Side-chain edits in a minibinder against bacterial ribosomal protein uL29

A helical surface that mixes aromatic rings with arginines poses two problems for a binder, which must shield nonpolar groups from water while accommodating the positive charges beside them. An 81-residue minibinder was modelled against such a site on the bacterial large ribosomal subunit protein uL29. All complex structures, and the effects on binding judged from them, were computed rather than measured.

Target sequence: MARLKAPELRELDVEELERRLAETRRELFNLRFQHATGQLENTGQLREVRRNIARLLTVLNQKRQEK

Starting binder sequence: PTLIERVLRVFAEILDEMERPVLAAAGEDPEKARRRLRAIAEARREIAEAAREGRGVKPPEELAGEFIQIAYRAFLVVYLQ

Modelled complex:
Amino acid sequence: MARLKAPELRELDVEELERRLAETRRELFNLRFQHATGQLENTGQLREVRRNIARLLTVLNQKRQEK
Amino acid sequence: PTLIERVLRVFAEILDEMERPVLAAAGEDPEKARRRLRAIAEARREIAEAAREGRGVKPPEELAGEFIQIAYRAFLVVYLQ
Repeated sequence: MARLKAPELRELDVEELERRLAETRRELFNLRFQHATGQLENTGQLREVRRNIARLLTVLNQKRQEK
Repeated sequence: PTLIERVLRVFAEILDEMERPVLAAAGEDPEKARRRLRAIAEARREIAEAAREGRGVKPPEELAGEFIQIAYRAFLVVYLQ
């Protein structure tokens, strides 16, 4: 999973950011299942997806506070 | 712990993670929080029932698929509505 960068995310509107967030949360859901069943060899994917969720939430919070 | 017990623990953790921010924000929109908490509670109950009915009867991968579908419905309510 590629790292999302805040300047790029700030270019997206709230609707697109929410869509990206939902997609990233779905990916985390699937990775956790793979990890529990022993199918996930690279556990760093879990960490990176969690970090991307945090980045998306940070940018969303900032945009929702802007006029 | 058996494979199905590990899978059940993962889904319990997933549902707990959904619940914590809903509880933390409940004062802001109590009706939205109530709806989300209800969906999470329903998912917990349905997974427990599916596990009780299918364990020893169904293959573990089939039960895990049922748990995914149940938890995903709660996921949709919490994150997409």

The site ran from target Ala22 to Thr37 and included Phe29, Phe33, Arg25, Arg26 and Arg32. The binder faced it with helices 1 and 3. Each round made one edit to the parent sequence, meaning the best-ranked design up to that point.

Round 1. Binder Val7, which lay in helix 1 against target Phe33, was changed to Asp. The binder bearing this edit underperformed the parent sequence in the prediction and was set aside. No reliable pose emerged, but a carboxylate would probably be costly to bury against a phenyl ring.

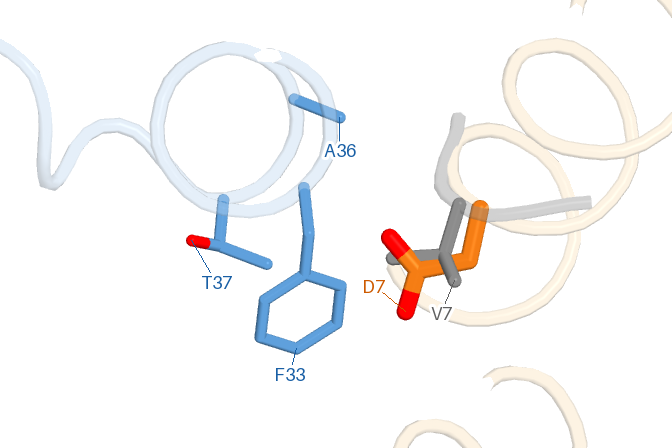
Val7 to Asp, overlaid on the parent's pose near target Phe33, Ala36 and Thr37, with the old side chain gray, the new one orange and target residues blue. The close-ups each come from a single predicted structure, whose polar contacts are dashed; a bond that most other predictions lack is treated as absent in the text.

Round 2. Binder Arg6, a helix 1 residue that only grazed target Ala36, was changed to Leu. Relative to the parent sequence, the edit seemed to disfavor complex formation in the model, and Arg6 was kept. The variant could not be placed with confidence, and so marginal an original contact did not explain the loss.

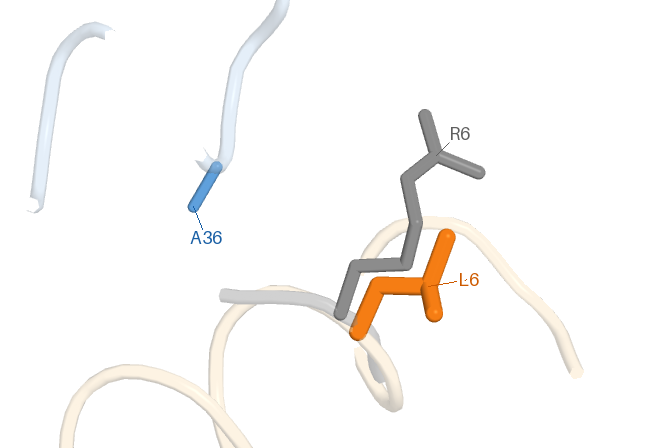
Arg6 to Leu, overlaid on the parent's pose beside target Ala36.

Round 3. Binder Leu3, which rested on target Thr37 from helix 1, was changed to Lys. The substitution was predicted to reduce affinity and was dropped. The new contacts were uncertain. A flexible, charged lysine may have covered the threonine methyl group less well than a branched hydrocarbon did.

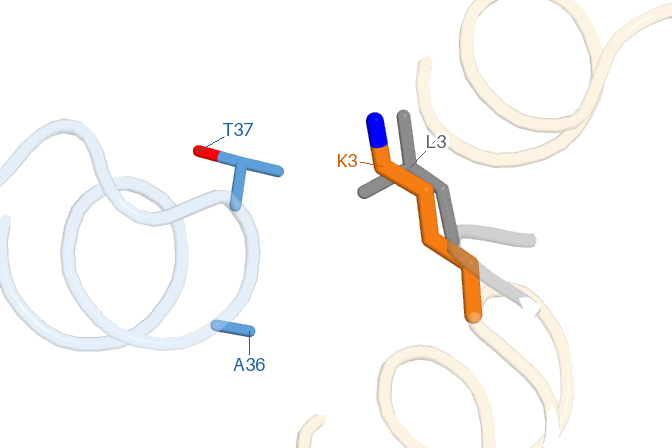
Leu3 to Lys, with target Ala36 and Thr37.

Round 4. Binder Glu13 in helix 1, a salt-bridge partner of target Arg32, was changed to Asp. The resulting binder ranked below the parent sequence in the prediction, so Glu13 stayed. No dependable pose was obtained. Aspartate keeps the charge but is one methylene shorter, which suggested that reach toward the arginine mattered, although its lower helix propensity could also have contributed.

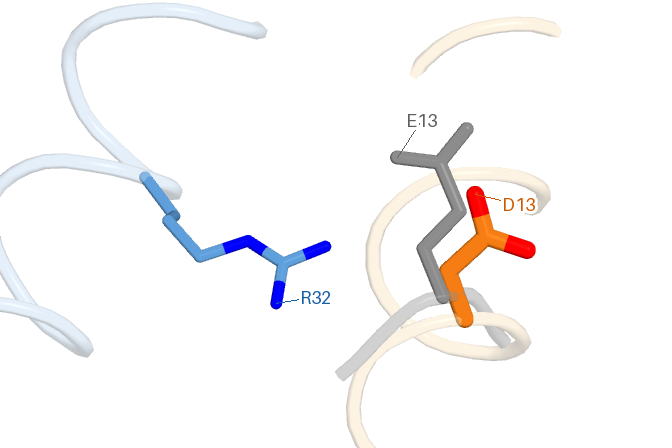
Glu13 to Asp, with target Arg32.

Round 5. Binder Val10, which contacted target Arg32 and Ala36 from helix 1, was changed to Leu. The edit appeared to favor formation of the modelled complex, and this variant became the parent sequence. Leu10 retained both contacts and also reached target Phe33. The longer side chain probably filled nonpolar space beside the ring that valine had left open.

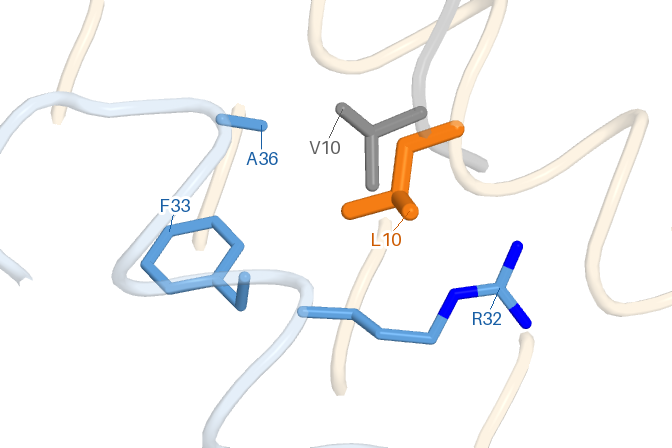
Val10 to Leu, with target Arg32, Phe33 and Ala36.

Round 6. Binder Phe75 in helix 3, which lay against target Arg25 and Arg26, was changed to Met. The substitution lowered predicted affinity and was not retained. Met75 touched target Ala22, Arg25 and Phe29, and binder Leu80 gained a contact with target Glu18. However, binder Phe11 lost its contacts with target Phe29 and Phe33, and binder Arg6 lost a hydrogen bond that it made to the target Ala36 backbone in the parent. Removing the ring may have shifted the binder at the expense of helix 1.

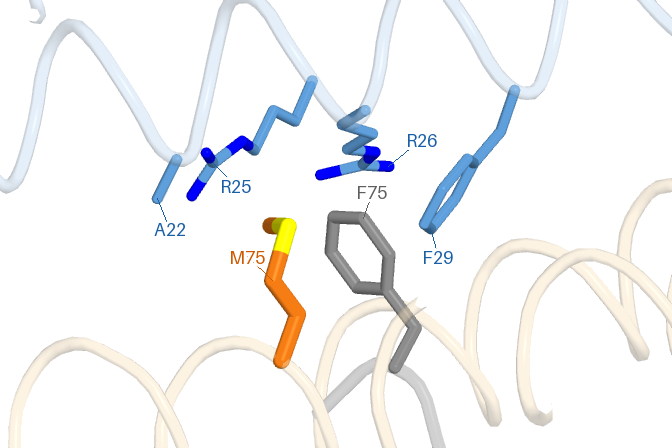
Phe75 to Met, with target Ala22, Arg25, Arg26 and Phe29.

Round 7. Binder Leu10, in contact with target Arg32, Phe33 and Ala36, was changed to Glu. The binder bearing Glu10 was computed to underperform the parent sequence, and leucine was kept. Glu10 still touched Arg32 and Ala36 and formed a salt bridge with the arginine, but both it and binder Val7 lost contact with Phe33. The added ion pair apparently did not repay the lost nonpolar packing, perhaps because binder Glu13 and Glu17 were already available to Arg32.

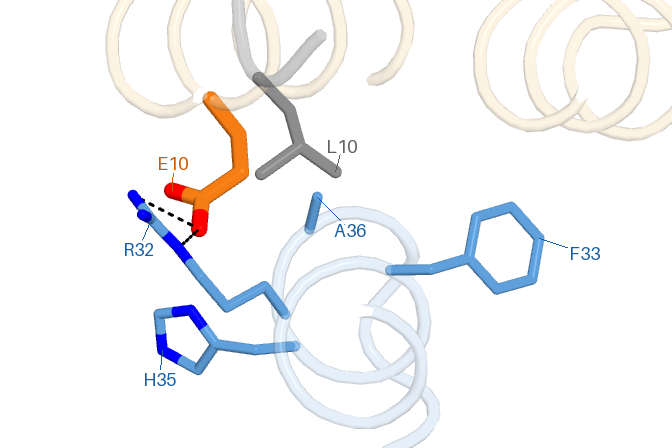
Leu10 to Glu, with target Arg32, Phe33, His35 and Ala36.

Round 8. Binder Leu80, which only brushed target Ala22 from the end of helix 3, was changed to Tyr. Relative to the parent sequence, the edit seemed to favor complex formation in the prediction, and it was carried forward with Leu10. Tyr80 made fuller contact with Ala22. The small alanine side chain probably left room for a broad ring to lie close to the target helix.

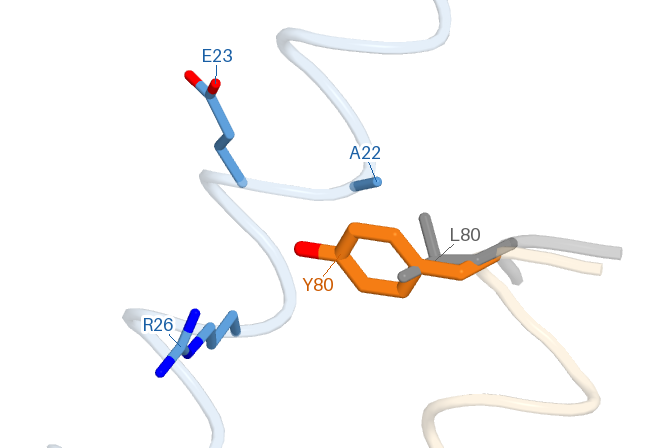
Leu80 to Tyr, with target Ala22, Glu23 and Arg26.

Round 9. Binder Phe75, which now touched target Phe29 as well as Arg25 and Arg26, was changed to Trp. The substitution sharply reduced predicted affinity and was discarded. The model gave no trustworthy arrangement of the complex. The indole may have been too large for this space; together with the methionine result, this suggested that both size and shape mattered.

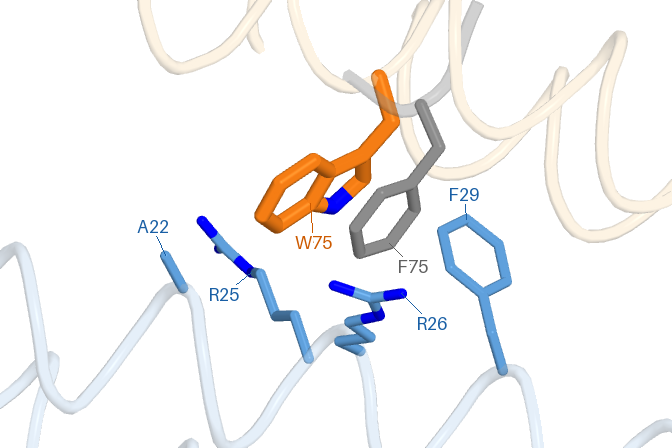
Phe75 to Trp, with target Ala22, Arg25, Arg26 and Phe29.

Round 10. Binder Ala64 in helix 3, whose methyl group met target Phe33, was changed to Phe. This binder fell far below the parent sequence in the prediction, and Ala64 was retained. Its binding geometry was unresolved. Although aromatic rings can pack favorably together, a gap already spanned by alanine probably had no room for another ring.

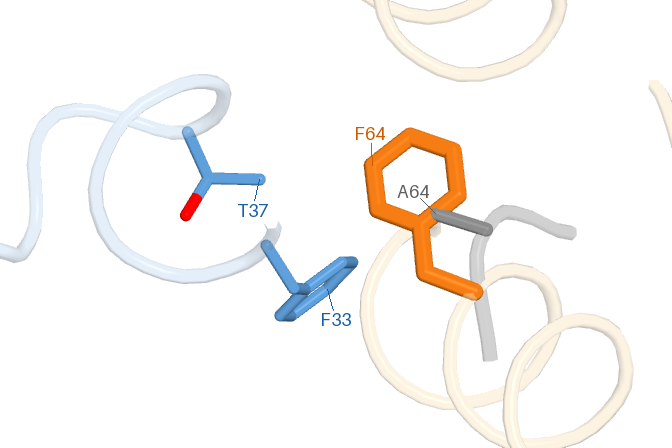
Ala64 to Phe, with target Phe33 and Thr37.

Round 11. Binder Tyr72 in helix 3, which hydrogen-bonded to target Arg26 and lay against both Arg26 and Phe29, was changed to Leu. The edit appeared to strongly disfavor formation of the modelled complex and was not adopted. Leu72 made only glancing contact with those residues and no hydrogen bond. The loss probably reflected the missing ring, the missing hydroxyl or both, which this edit could not distinguish.

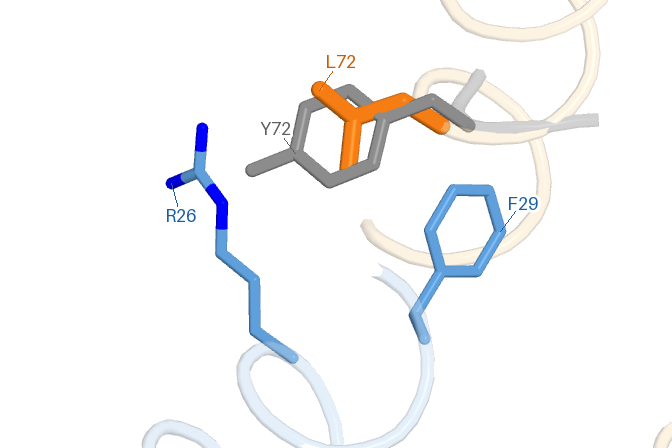
Tyr72 to Leu, with target Arg26 and Phe29.

Round 12. Binder Ala64, next to target Phe33, was changed to Val. The substitution was predicted to reduce affinity greatly, and alanine again stayed. The variant had no reliable pose. Since valine and phenylalanine both fared poorly, the position seemed to leave little room for added bulk, though the β-branch of valine may also have strained the helix.

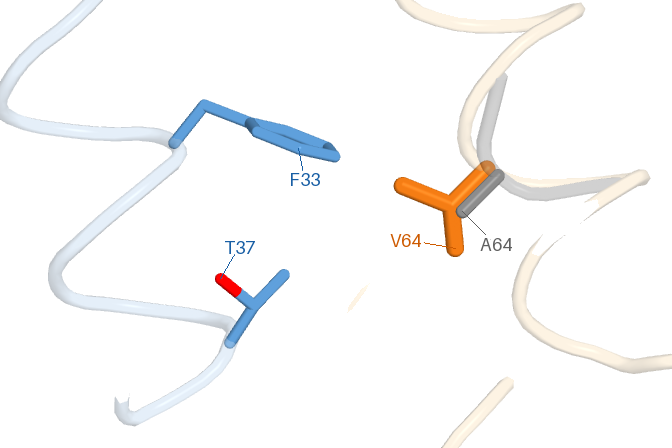
Ala64 to Val, overlaid on the parent's pose near target Phe33 and Thr37.

Round 13. Binder Tyr79 in helix 3, which leaned on target Arg25, was changed to Ala. The binder bearing Ala79 underperformed the parent sequence by a wide computed margin and was set aside. Its contacts could not be assigned with confidence. An aromatic ring can cover much of a long arginine side chain, and a methyl group presumably could not replace that surface.

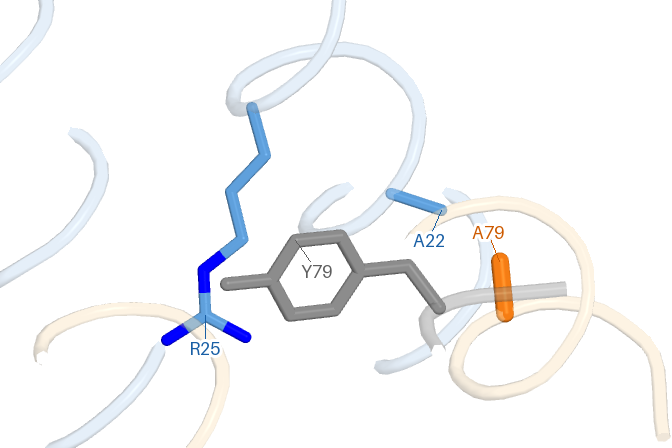
Tyr79 to Ala, with target Ala22 and Arg25.

Round 14. Binder Tyr80, seated against target Ala22, was changed to Ala. Relative to the parent sequence, the edit seemed to disfavor complex formation in the model, so Tyr80 remained. Ala80 made no consistent contact with the target. Both alanine and leucine had thus ranked below tyrosine, as expected if the position needed a large side chain to reach Ala22 fully.

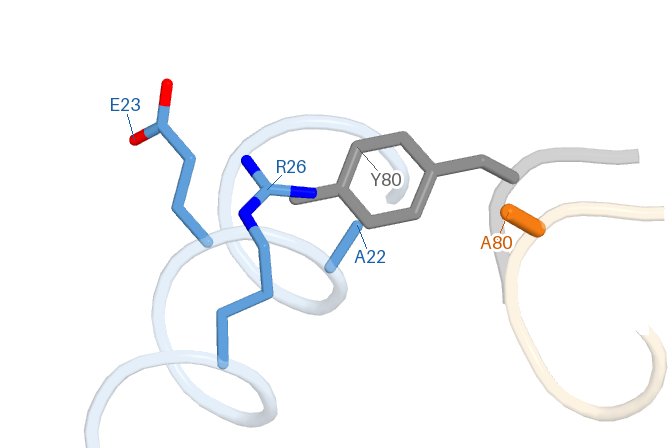
Tyr80 to Ala, with target Ala22, Glu23 and Arg26.

Round 15. Binder Leu3, still in contact with target Thr37, was changed to Ala. The substitution caused a large drop in predicted affinity and was not kept. No well-defined complex was obtained. Taken with the lysine variant, the result suggested that this edge of the interface needed a side chain that was both sizeable and nonpolar.

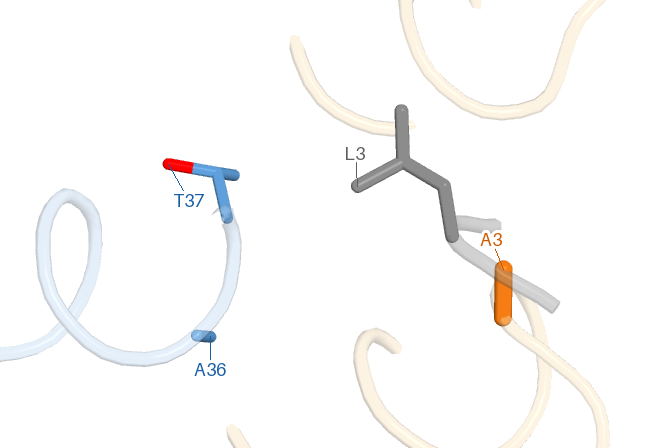
Leu3 to Ala, with target Ala36 and Thr37.

Round 16. Binder Ile68 in helix 3, which touched target Phe29 and Phe33, was changed to Tyr. The binder bearing this edit outperformed the parent sequence in the prediction and replaced it. Tyr68 kept contact with both phenylalanines and added a hydrogen bond to target Asn30. The gain probably came from engaging a polar neighbor without giving up the nonpolar packing.

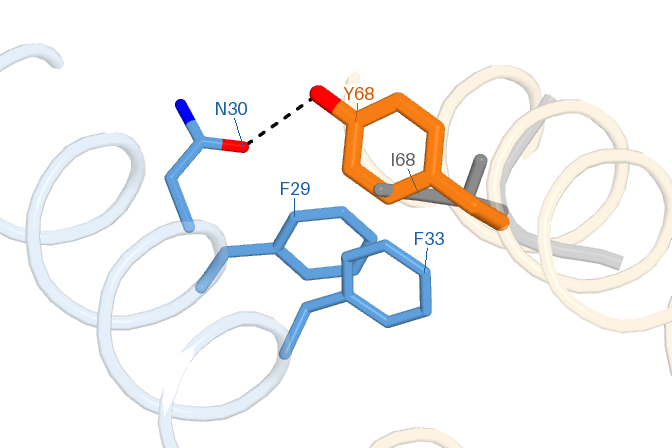
Ile68 to Tyr, with target Phe29, Asn30 and Phe33.

The best-ranked design of the series combined Val10 to Leu, Leu80 to Tyr and Ile68 to Tyr. It ranked far above the starting binder, and its interface was predicted with confidence.

Final binder sequence: PTLIERVLRLFAEILDEMERPVLAAAGEDPEKARRRLRAIAEARREIAEAAREGRGVKPPEELAGEFYQIAYRAFLVVYYQ

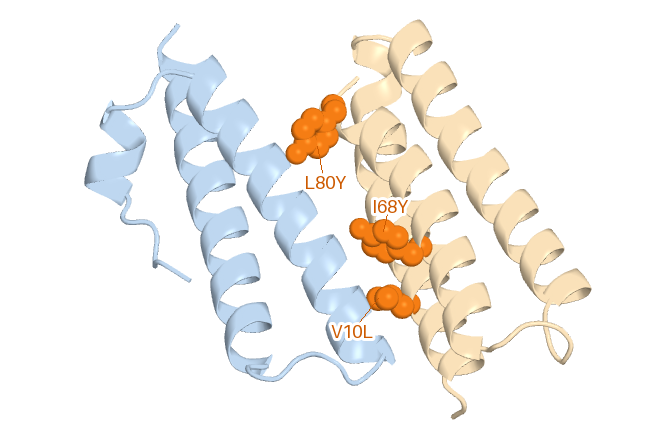
The whole final complex, with the target pale blue, the binder pale orange and the side chains that differ from the start shown as orange spheres.

Overall, the predictions favored a binder that surrounded target Phe29 and Phe33 with closely fitted nonpolar surface. This meant leucine at binder position 10, a small alanine at 64, and at 68 a tyrosine that also reached target Asn30. Nonpolar Val7 belonged to the same cluster, as did binder Phe11, Ile14 and Ala71, although those three were not varied.

The target arginines were met in two ways. Arg25 and Arg26 were best matched by aromatic residues on helix 3, namely Phe75, Tyr79 and the hydrogen-bonding Tyr72. Arg32 paired with binder Glu13 and Glu17, with glutamate preferred to aspartate at position 13. At the ends of the site, the predictions favored binder Leu3 against target Thr37, binder Arg6 beside target Ala36 and binder Tyr80 on target Ala22, the latter two forming hydrogen bonds to the target backbone in the final model.

The predictions disfavored charge at binder positions 3, 7 and 10, even where a salt bridge formed, and extra bulk at 64 and 75. They also disfavored smaller side chains at 3 and 6 and the removal of an aromatic ring at 72, 75, 79 or 80. Each favored edit kept the existing contacts of its position while extending or adding to them.